Engineer: The target is a putative transcriptional regulatory protein from Mycolicibacterium: MGPTKSAVVDRLAGNVLRLARLERGMTQRELADVAGVAQSTIARIESGARQPSLPLLARVLAAIDLEMRICLVALRRTRRCARRD

The starting antibody Fv, numbered sequentially along each chain, is: VH: QVQLQESGPGLVKPSETLSLTCTVSGGSISRGLYSWIRQPPGKGLEWIGYIFVGEEAEYNPSLKSRVTISVDTAKNQFSLNLNSVTAADTAVYYCARELSISRRRRRLFIGMGVWGQGTPVTVSS VL: DIVMTQSPLSLPVTPGEPASMSCRSSQSLYLVGLGQRLDWYLQKPGQSPQLLIYLASNRASGVSDRFSGSGSGTNFTLKISRVEAEDVGVYYCMQSLQFPYTFGPGTKVDIK

Backbone model:
């Protein structure tokens, strides 16, 4: 597995936020209210129009009882690439 | 169980607006996740957009400038408007509802398990 | 947009034989905690699509245990253990990770 492409990372935060919010049956407005941000902020993050800072994303996810964890993995120069979670 | 039925005109002139309605029966439209999908003759499926009732709709970027999805909860219906149609918009149009399951006291949407029968629309002079 | 491809596009079968088809995505469909965001649909001739498999490997309610889905990341497989005449139609994969949701081009299963 090679390095993740930039275009994939650009949509990652939005995809995670949308799916986590929908899993809780929440509208964007409901999430925005709980997280203390504008509804348009949620909408733009989810669409990919805005890249949230890590603190902003962590705060929004914490408002729905999720903890963001980040782990780093080594890139392999051979065709064998494994990620342990 | 929840059932869906599309309705609307089968023939639309170029440059006009295609308007379709999906009527939900056997359950409330509230808090549901609904999609519109289309299929040109002899071709594959294209997702047009969806709406989670209570929030703004989301659209396929290829159609976003021309499409609106809306909900009328009093009539238990949701609708599709597609402006400025051309022959390329000729297709069978489907509405669909996502199924959900309970998982750790949460509702997980698991895919479009309820579909309308489809309504053919031809764009022609 | 996430591009979905399917192979083969046409799959002639004899009833009673197994069948297998694949679906590929242009990027991983996996999100930790949220699963493999890949579904399979069957569209029988003259009918609306019907959900067969959700989240790569789970059969929808009422779907025969002859159908099984597998795979992860970018590569997914749908198998039919013993094809029946009622299985004729076009099988589509669809990703639900990212807007716009996108379908593969379909695998058309026909009796030889």
């Amino acid at each position: 597995m090679g390095p993740t492409k930039s275009a994939v990372v650009d949509r990652l935060a939005g995809n995670v936020l949308r799916l986590a919010r929908l899993e809780r049956g929440m509208t964007q407005r409901e999430l925005a209210d709980v997280a203390g941000v504008a509804q348009s902020t949620i909408a733009r993050i989810e669409s990919g129009a805005r890249q949230p800072s890590l603190p902003l994303l962590a705060r929004v996810l914490a408002a729905i009882d999720l903890e963001m964890r980040i782990c780093l993995v080594a890139l392999r120069r051979t065709r064998r690439c494994a990620r342990r979670d | 169980q929840v059932q869906l039925q599309e309705s609307g005109p089968g023939l639309v002139k170029p440059s006009e607006t295609l308007s379709l309605t999906c009527t939900v029966s056997g359950g409330s439209i509230s808090r549901g996740l609904y999609s519109w999908i289309r299929q040109p003759p002899g071709k594959g499926l294209e997702w047009i957009g969806y709406i989670f009732v209570g929030e703004e709709a989301e659209y396929n970027p290829s159609l976003k400038s021309r499409v609106t999805i809306s909900v009328d909860t009093a009539k238990n219906q949701f609708s599709l408007n597609l402006n400025s149609v051309t022959a390329a918009d000729t297709a069978v149009y489907y509405c669909a509802r996502e199924l959900s399951i309970s998982r750790r006291r949460r509702r997980l949407f698991i895919g479009m398990g309820v579909w309308g029968q489809g309504t053919p629309v031809t764009v022609s002079s | 947009d996430i591009v979905m491809t399917q192979s083969p596009l046409s799959l002639p079968v004899t009833p009673g034989e197994p069948a297998s088809m694949s679906c590929r995505s242009s990027q991983s469909l996996y999100l930790v905690g949220l699963g493999q965001r890949l579904d399979w649909y069957l569209q029988k001739p003259g009918q609306s699509p019907q959900l067969l498999i959700y989240l790569a490997s789970n059969r929808a309610s009422g779907v025969s245990d002859r159908f099984s889905g597998s795979g992860s990341g970018t590569n997914f497989t749908l198998k039919i253990s013993r094809v029946e005449a009622e299985d004729v139609g076009v099988y589509y994969c669809m990703q639900s990770l990212q807007f716009p949701y996108t379908f593969g081009p379909g695998t058309k299963v026909d009796i030889k």

Analyst: All structures and binding effects here are computed predictions, not laboratory measurements.

Engineer: The starting design has no reliable pose, so the contacts of heavy Tyr50 in CDR-H2 are unknown. True or false: heavy Tyr50Ile strengthens binding.

Analyst: False; predicted binding is essentially unchanged. Isoleucine makes no consistent contact, and the starting sequence remains the working design.

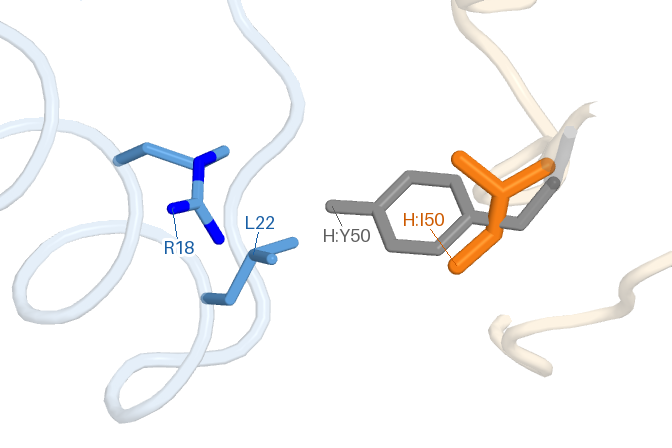
Heavy Tyr50Ile with target Arg18 and Leu22, showing the old side chain in gray, the new in orange and target residues in blue. Throughout, dashed lines are the polar contacts of just the one model drawn; the description keeps to bonds found in a majority of the models.

Engineer: Light Leu97 in CDR-L3 likewise has no known contacts. Would Leu97Thr compromise the hold on the target?

Analyst: Yes, the predicted hold weakens, so leucine stays. The pose is still uncertain and offers no explanation.

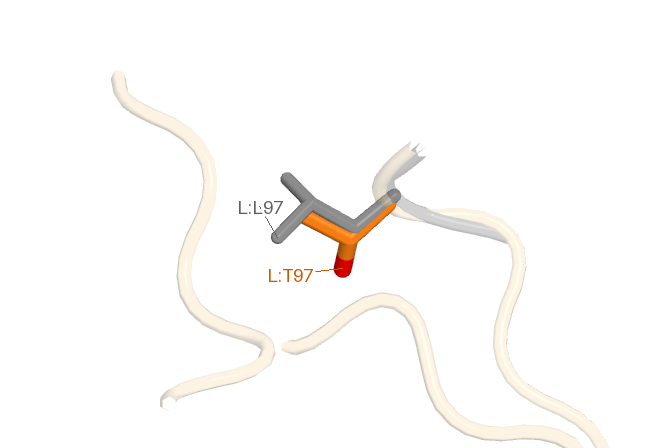
Light Leu97Thr, with the old binder laid onto the new pose and no target residue close enough to draw.

Engineer: Light Phe99, in the same loop, cannot be placed against the target either. What does Phe99Leu do to engagement?

Analyst: Engagement is predicted to strengthen. A pose emerges with light Leu99 resting against target Arg18, perhaps because leucine fits along the arginine's hydrocarbon stem better than a bulky ring does. This becomes the working design.

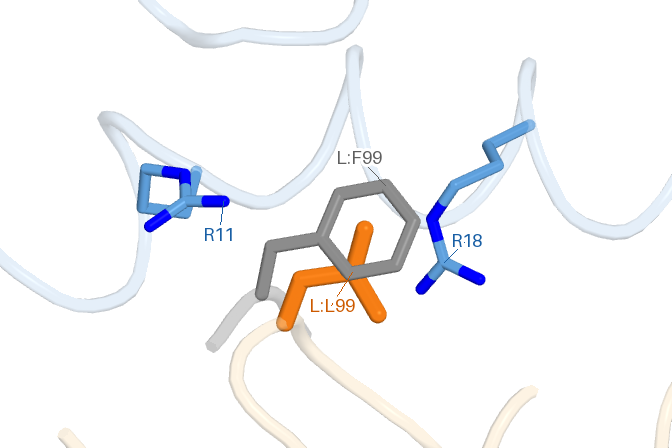
Light Phe99Leu with target Arg11 and Arg18.

Engineer: Light Leu34 in CDR-L1 lies against target Leu19. Does Leu34Phe help, hurt or make no difference?

Analyst: It helps in the prediction and is carried forward. Phenylalanine keeps target Leu19 and adds Ala20 and Glu23, so the broader ring probably covers more of this helix. The gain comes even though heavy Glu58 now sits near the like-charged target Glu46.

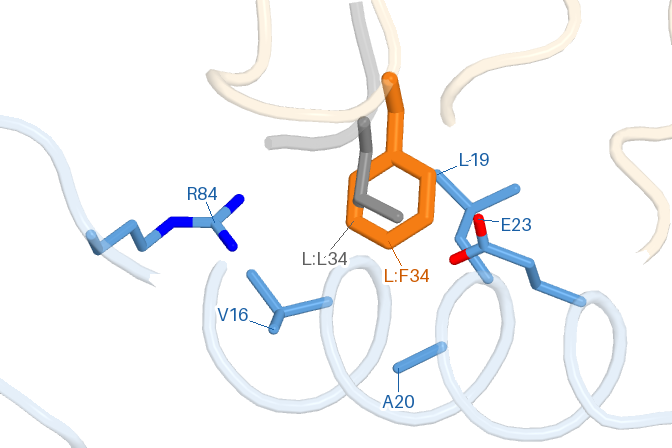
Light Leu34Phe with target Val16, Leu19, Ala20, Glu23 and Arg84.

Engineer: Heavy Gly54 in CDR-H2 grazes target Thr27, while light Leu99 contacts target Arg18 and makes a backbone hydrogen bond to Arg11. Does heavy Gly54Asn + light Leu99Lys reduce affinity?

Analyst: Yes, predicted affinity falls sharply, and neither mutation is kept. The asparagine still grazes Thr27. The lysine loses both of leucine's interactions and only brushes target Arg11 and Ser47. A positive charge beside two arginines is a plausible cause, but this variant cannot separate the two mutations.

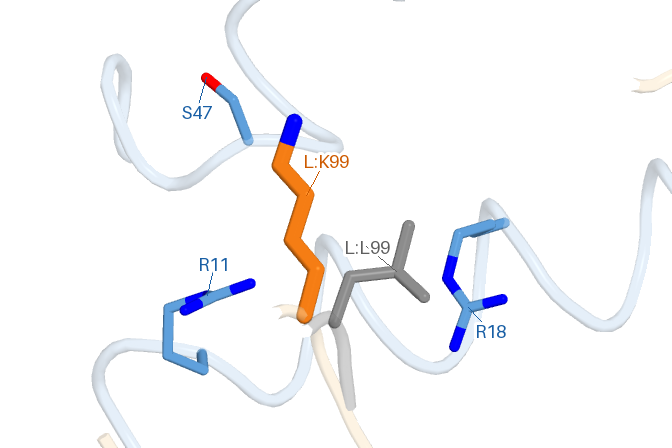
Light Leu99Lys with target Arg11, Arg18 and Ser47.

Engineer: Light Arg37 in CDR-L1 only skims target Leu19. How does the Arg37Ile variant bind compared with the working design?

Analyst: It is predicted to bind far more weakly, so arginine stays. Isoleucine skims Leu19 too, which leaves the drop unexplained locally. Elsewhere, light Leu31 and Ser96 gain contacts while light Leu99 loses its bond to target Arg11, so the arginine may help position the light-chain loops.

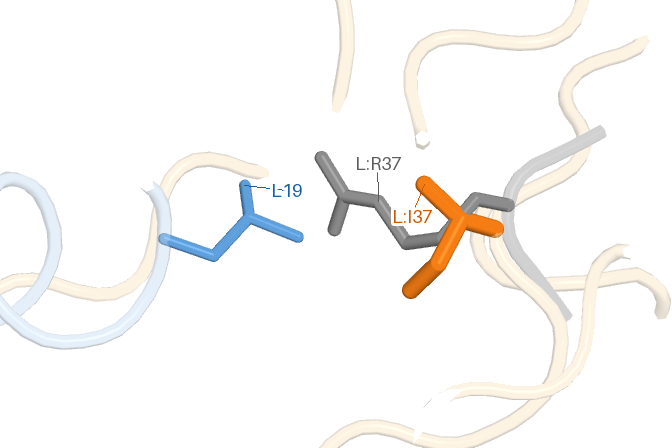
Light Arg37Ile with target Leu19.

Engineer: Beside that arginine, light Gln36 has no stable contact. True or false: light Gln36Asn + Arg37Gln strengthens binding.

Analyst: False; predicted binding gets weaker, and the pair is dropped. The asparagine finds no partner, though the new glutamine settles against target Leu19. That fits a supporting role for the arginine, but either mutation could be responsible.

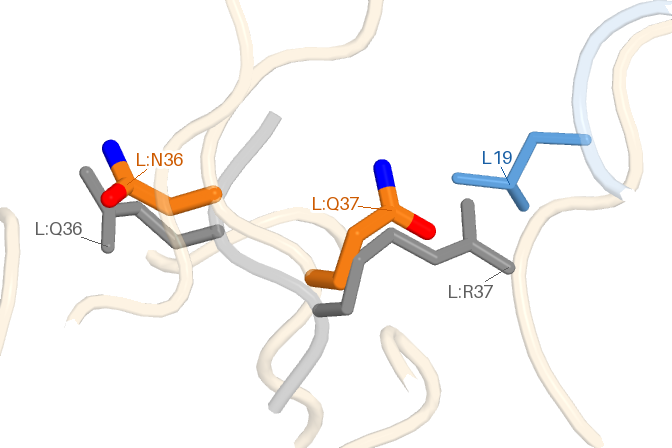
Light Gln36Asn + Arg37Gln with target Leu19.

Engineer: Light Leu97 now makes a backbone hydrogen bond to target Arg18. Would Leu97Gln compromise the hold?

Analyst: Yes, the modelled hold loosens, so leucine remains. Glutamine bonds to target Asn15 instead, while light Gln98 loses its packing against Asn15 and heavy Glu55 its packing against target Gln28. Since threonine also fares worse, leucine may seat this loop better than polar residues do.

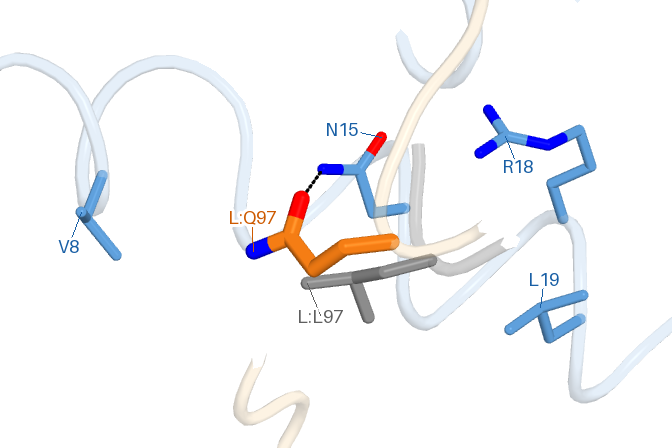
Light Leu97Gln with target Val8, Asn15, Arg18 and Leu19.

Engineer: Light Ser28 in CDR-L1 has no lasting target contact. Predict the consequence of Ser28Gly for engagement.

Analyst: Little or no change is expected. Glycine makes no contact either, suggesting that the position contributes little. The working design stands.

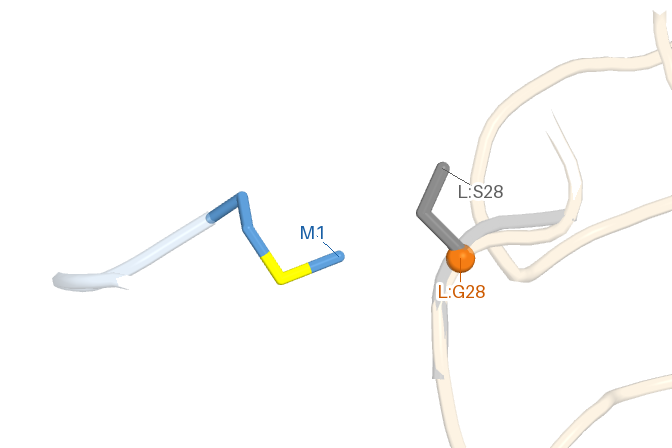
Light Ser28Gly with target Met1.

Engineer: Light Phe34 covers target Leu19, Ala20 and Glu23. Rate Phe34Pro: helps, hurts or neutral?

Analyst: It hurts predicted binding and is set aside. Proline retains only Leu19. The smaller footprint is the likely cost, and proline may also constrain the loop.

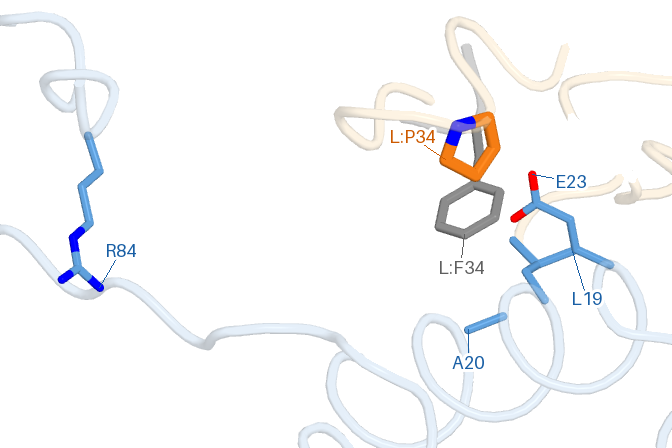
Light Phe34Pro with target Leu19, Ala20, Glu23 and Arg84.

Engineer: Heavy Glu55 in CDR-H2 forms a salt bridge with target Arg21, lies against Thr27 and Gln28, and hydrogen-bonds to the Gln28 backbone. Does Glu55Asp reduce affinity?

Analyst: No, predicted affinity increases, and aspartate joins the working design. It keeps the salt bridge, the hydrogen bond and the Thr27 contact, giving up only the packing against Gln28. With no new contact to explain the gain, one possibility is that the shorter side chain sacrifices less flexibility to make the same bonds.

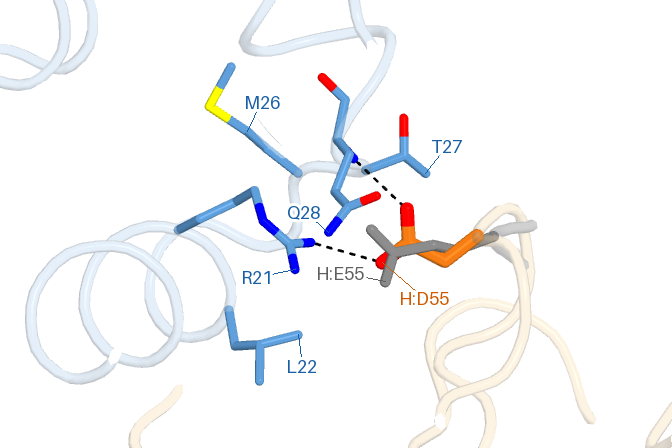
Heavy Glu55Asp with target Arg21, Leu22, Met26, Thr27 and Gln28.

Engineer: Heavy Ser102 in CDR-H3 has no regular partner on the target. How does the Ser102Glu variant compare?

Analyst: It is predicted to bind much as the working design does and is not adopted. Glutamate also lacks a partner, probably why its charge matters little. Heavy Arg31 in CDR-H1 gains a hydrogen bond to the target Gly25 backbone, without evident benefit.

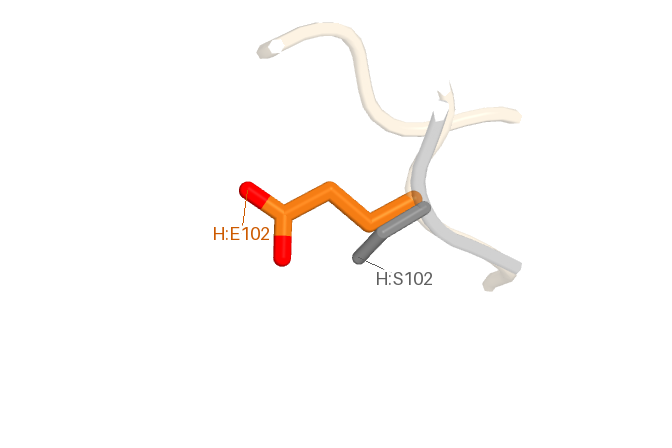
Heavy Ser102Glu, with no target residue near enough to show.

Engineer: Heavy Glu56 in CDR-H2 also lacks a consistent contact. True or false: Glu56Asp strengthens binding.

Analyst: False; computed binding is about the same, so glutamate stays. Aspartate just brushes target Gln39, probably too lightly to matter. Heavy Arg31 gains the Gly25 bond and a salt bridge with target Glu30, again with no clear advantage.

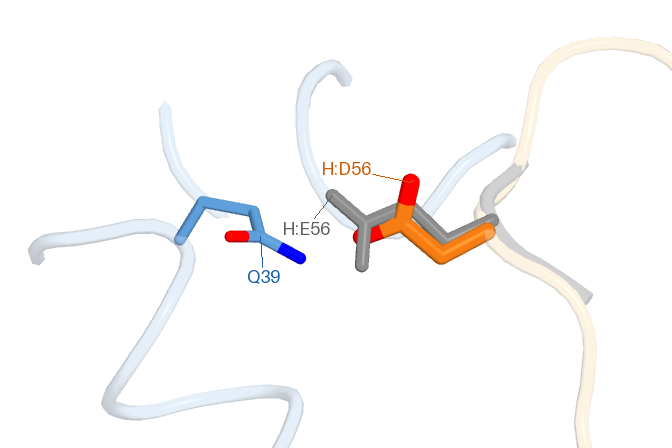
Heavy Glu56Asp with target Gln39.

Engineer: Heavy Arg106 in CDR-H3 rests against target Glu23 and Arg24, forming a salt bridge with the first and facing a like charge in the second. Would Arg106Lys compromise the hold?

Analyst: Unlikely; the predicted hold stays about the same. Lysine reproduces all those interactions, suggesting that either positive residue serves. The working design keeps arginine.

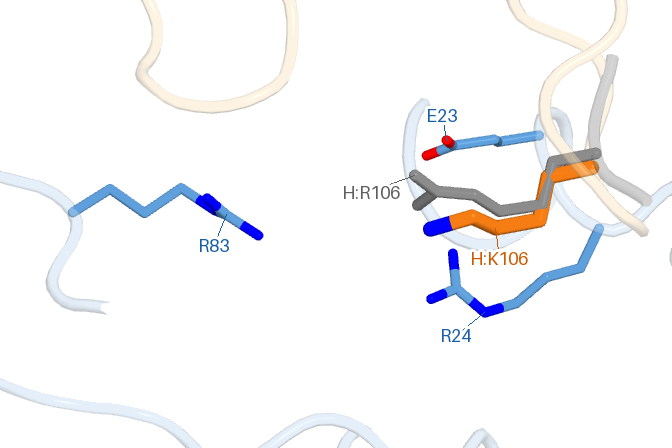
Heavy Arg106Lys with target Glu23, Arg24 and Arg83.

Engineer: Light Leu99 still lies against target Arg18 and bonds through its backbone to Arg11. What does Leu99Gln do to engagement?

Analyst: Weaker engagement is predicted, so leucine is retained. Glutamine keeps the backbone bond but loses the Arg18 packing, and light Gln98 no longer packs against target Asn15. New contacts from light Leu31 and Arg37 do not compensate. Taken with phenylalanine and lysine, this suggests a preference for a medium-sized nonpolar side chain.

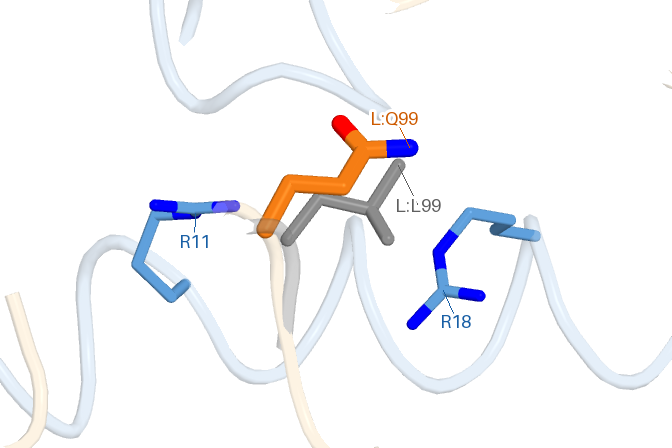
Light Leu99Gln with target Arg11 and Arg18.

Engineer: Light Phe34 still spans target Leu19, Ala20 and Glu23. How do you rate Phe34Val?

Analyst: It hurts in the prediction and is discarded. Valine holds none of those contacts, although light Leu31 picks up Leu19. Leucine, proline and valine all trail phenylalanine, probably because they lack its reach across the helix.

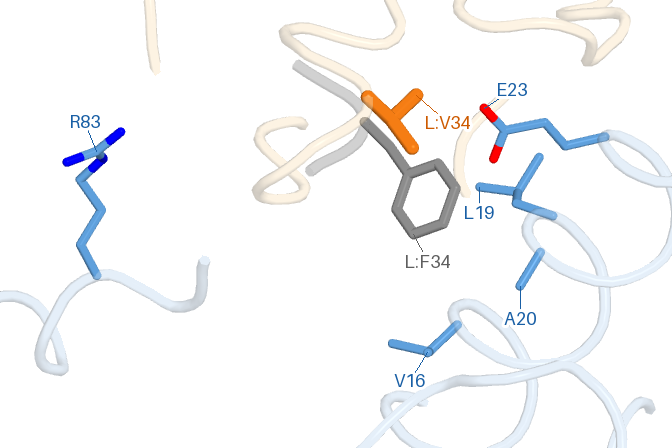
Light Phe34Val with target Val16, Leu19, Ala20, Glu23 and Arg83.

Engineer: Heavy Leu108 in CDR-H3 grazes target Glu23, and light Gly33 in CDR-L1 has no stable contact. Does heavy Leu108Phe + light Gly33Arg reduce affinity?

Analyst: No, predicted affinity seems steady, and the working design is unchanged. The phenylalanine rests on Glu23, while the arginine forms a salt bridge with it and touches target Leu66. The arginine also approaches target Arg24, so repulsion may offset the gains, though the separate effects are unknown.

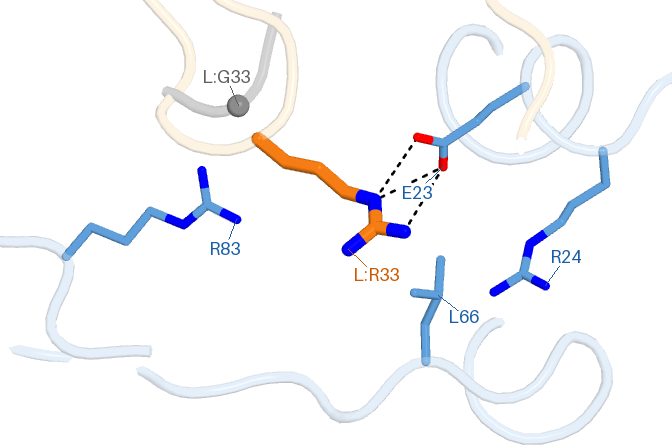
Light Gly33Arg with target Glu23, Arg24, Leu66 and Arg83.

Engineer: Heavy Phe109 in CDR-H3 sits against target Leu22, and light Val32 in CDR-L1 has no lasting contact. How does heavy Phe109Leu + light Val32Pro compare with the working design?

Analyst: It is predicted to bind more tightly, and both mutations are kept. The leucine contacts target Leu22 and Glu23 and makes a backbone hydrogen bond to Glu23, while the proline skims target Leu12. Heavy Arg31 engages target Gly25 and Glu30, and heavy Phe52 reaches target Thr27. The like-charge pairings of heavy Glu58 and Arg106 both disappear. The interface may be settling into a better fit, but neither mutation can be credited alone.

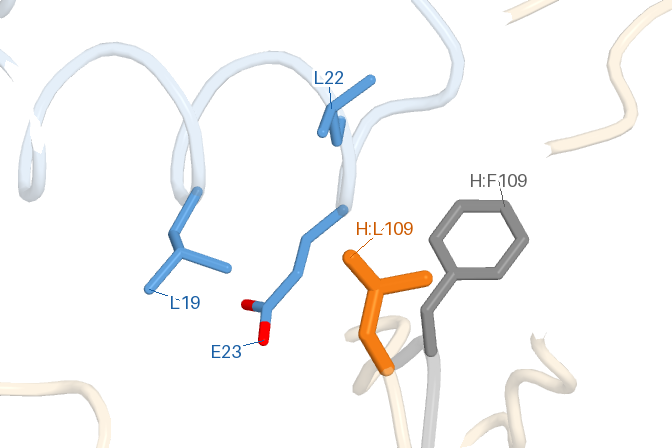
Heavy Phe109Leu with target Leu19, Leu22 and Glu23.

Engineer: Which design is best overall?

Analyst: The one carrying heavy Glu55Asp + Phe109Leu and light Val32Pro + Leu34Phe + Phe99Leu. It has a confidently modelled interface and is predicted to bind far better than the starting design. Its sequence is: VH: QVQLQESGPGLVKPSETLSLTCTVSGGSISRGLYSWIRQPPGKGLEWIGYIFVGDEAEYNPSLKSRVTISVDTAKNQFSLNLNSVTAADTAVYYCARELSISRRRRRLLIGMGVWGQGTPVTVSS VL: DIVMTQSPLSLPVTPGEPASMSCRSSQSLYLPGFGQRLDWYLQKPGQSPQLLIYLASNRASGVSDRFSGSGSGTNFTLKISRVEAEDVGVYYCMQSLQLPYTFGPGTKVDIK

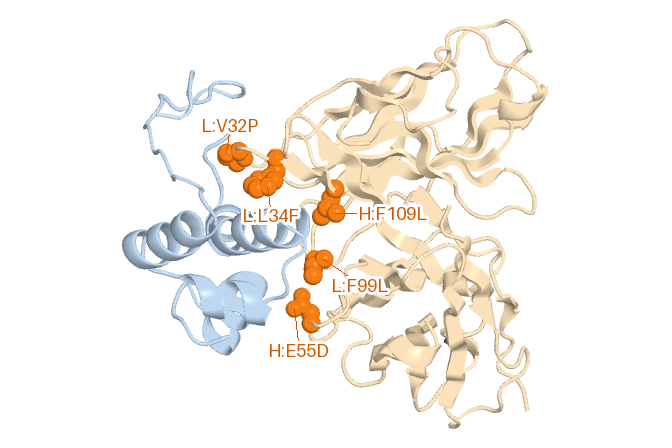
The whole final complex, with the target in pale blue, the binder in pale orange and side chains that differ from the start as orange spheres.

Engineer: What does this target want from a binder?

Analyst: The predictions favor nonpolar cover along the target's helix. That means a broad aromatic ring at light 34, over target Val16, Leu19, Ala20 and Glu23, with light Leu31 alongside. It also means leucine at light 99 against target Arg18, and leucine at light 97, whose backbone bonds to that arginine. Light Arg37 is favored too, for reasons its contacts leave unclear.

On the heavy chain, they favor a short acidic residue at 55, paired with target Arg21 and the Gln28 backbone. Heavy Phe52 and Leu109 cover target Leu22, though that leucine is supported only together with light Pro32. Heavy 106 accepts arginine or lysine opposite target Glu23.

The predictions argue against smaller side chains at light 34, polar ones at light 97 or 99, phenylalanine at light 99, and replacing light Arg37. Mutations at light 28, heavy 56 and heavy 102 change little, and extra contacts alone do not ensure better predicted binding.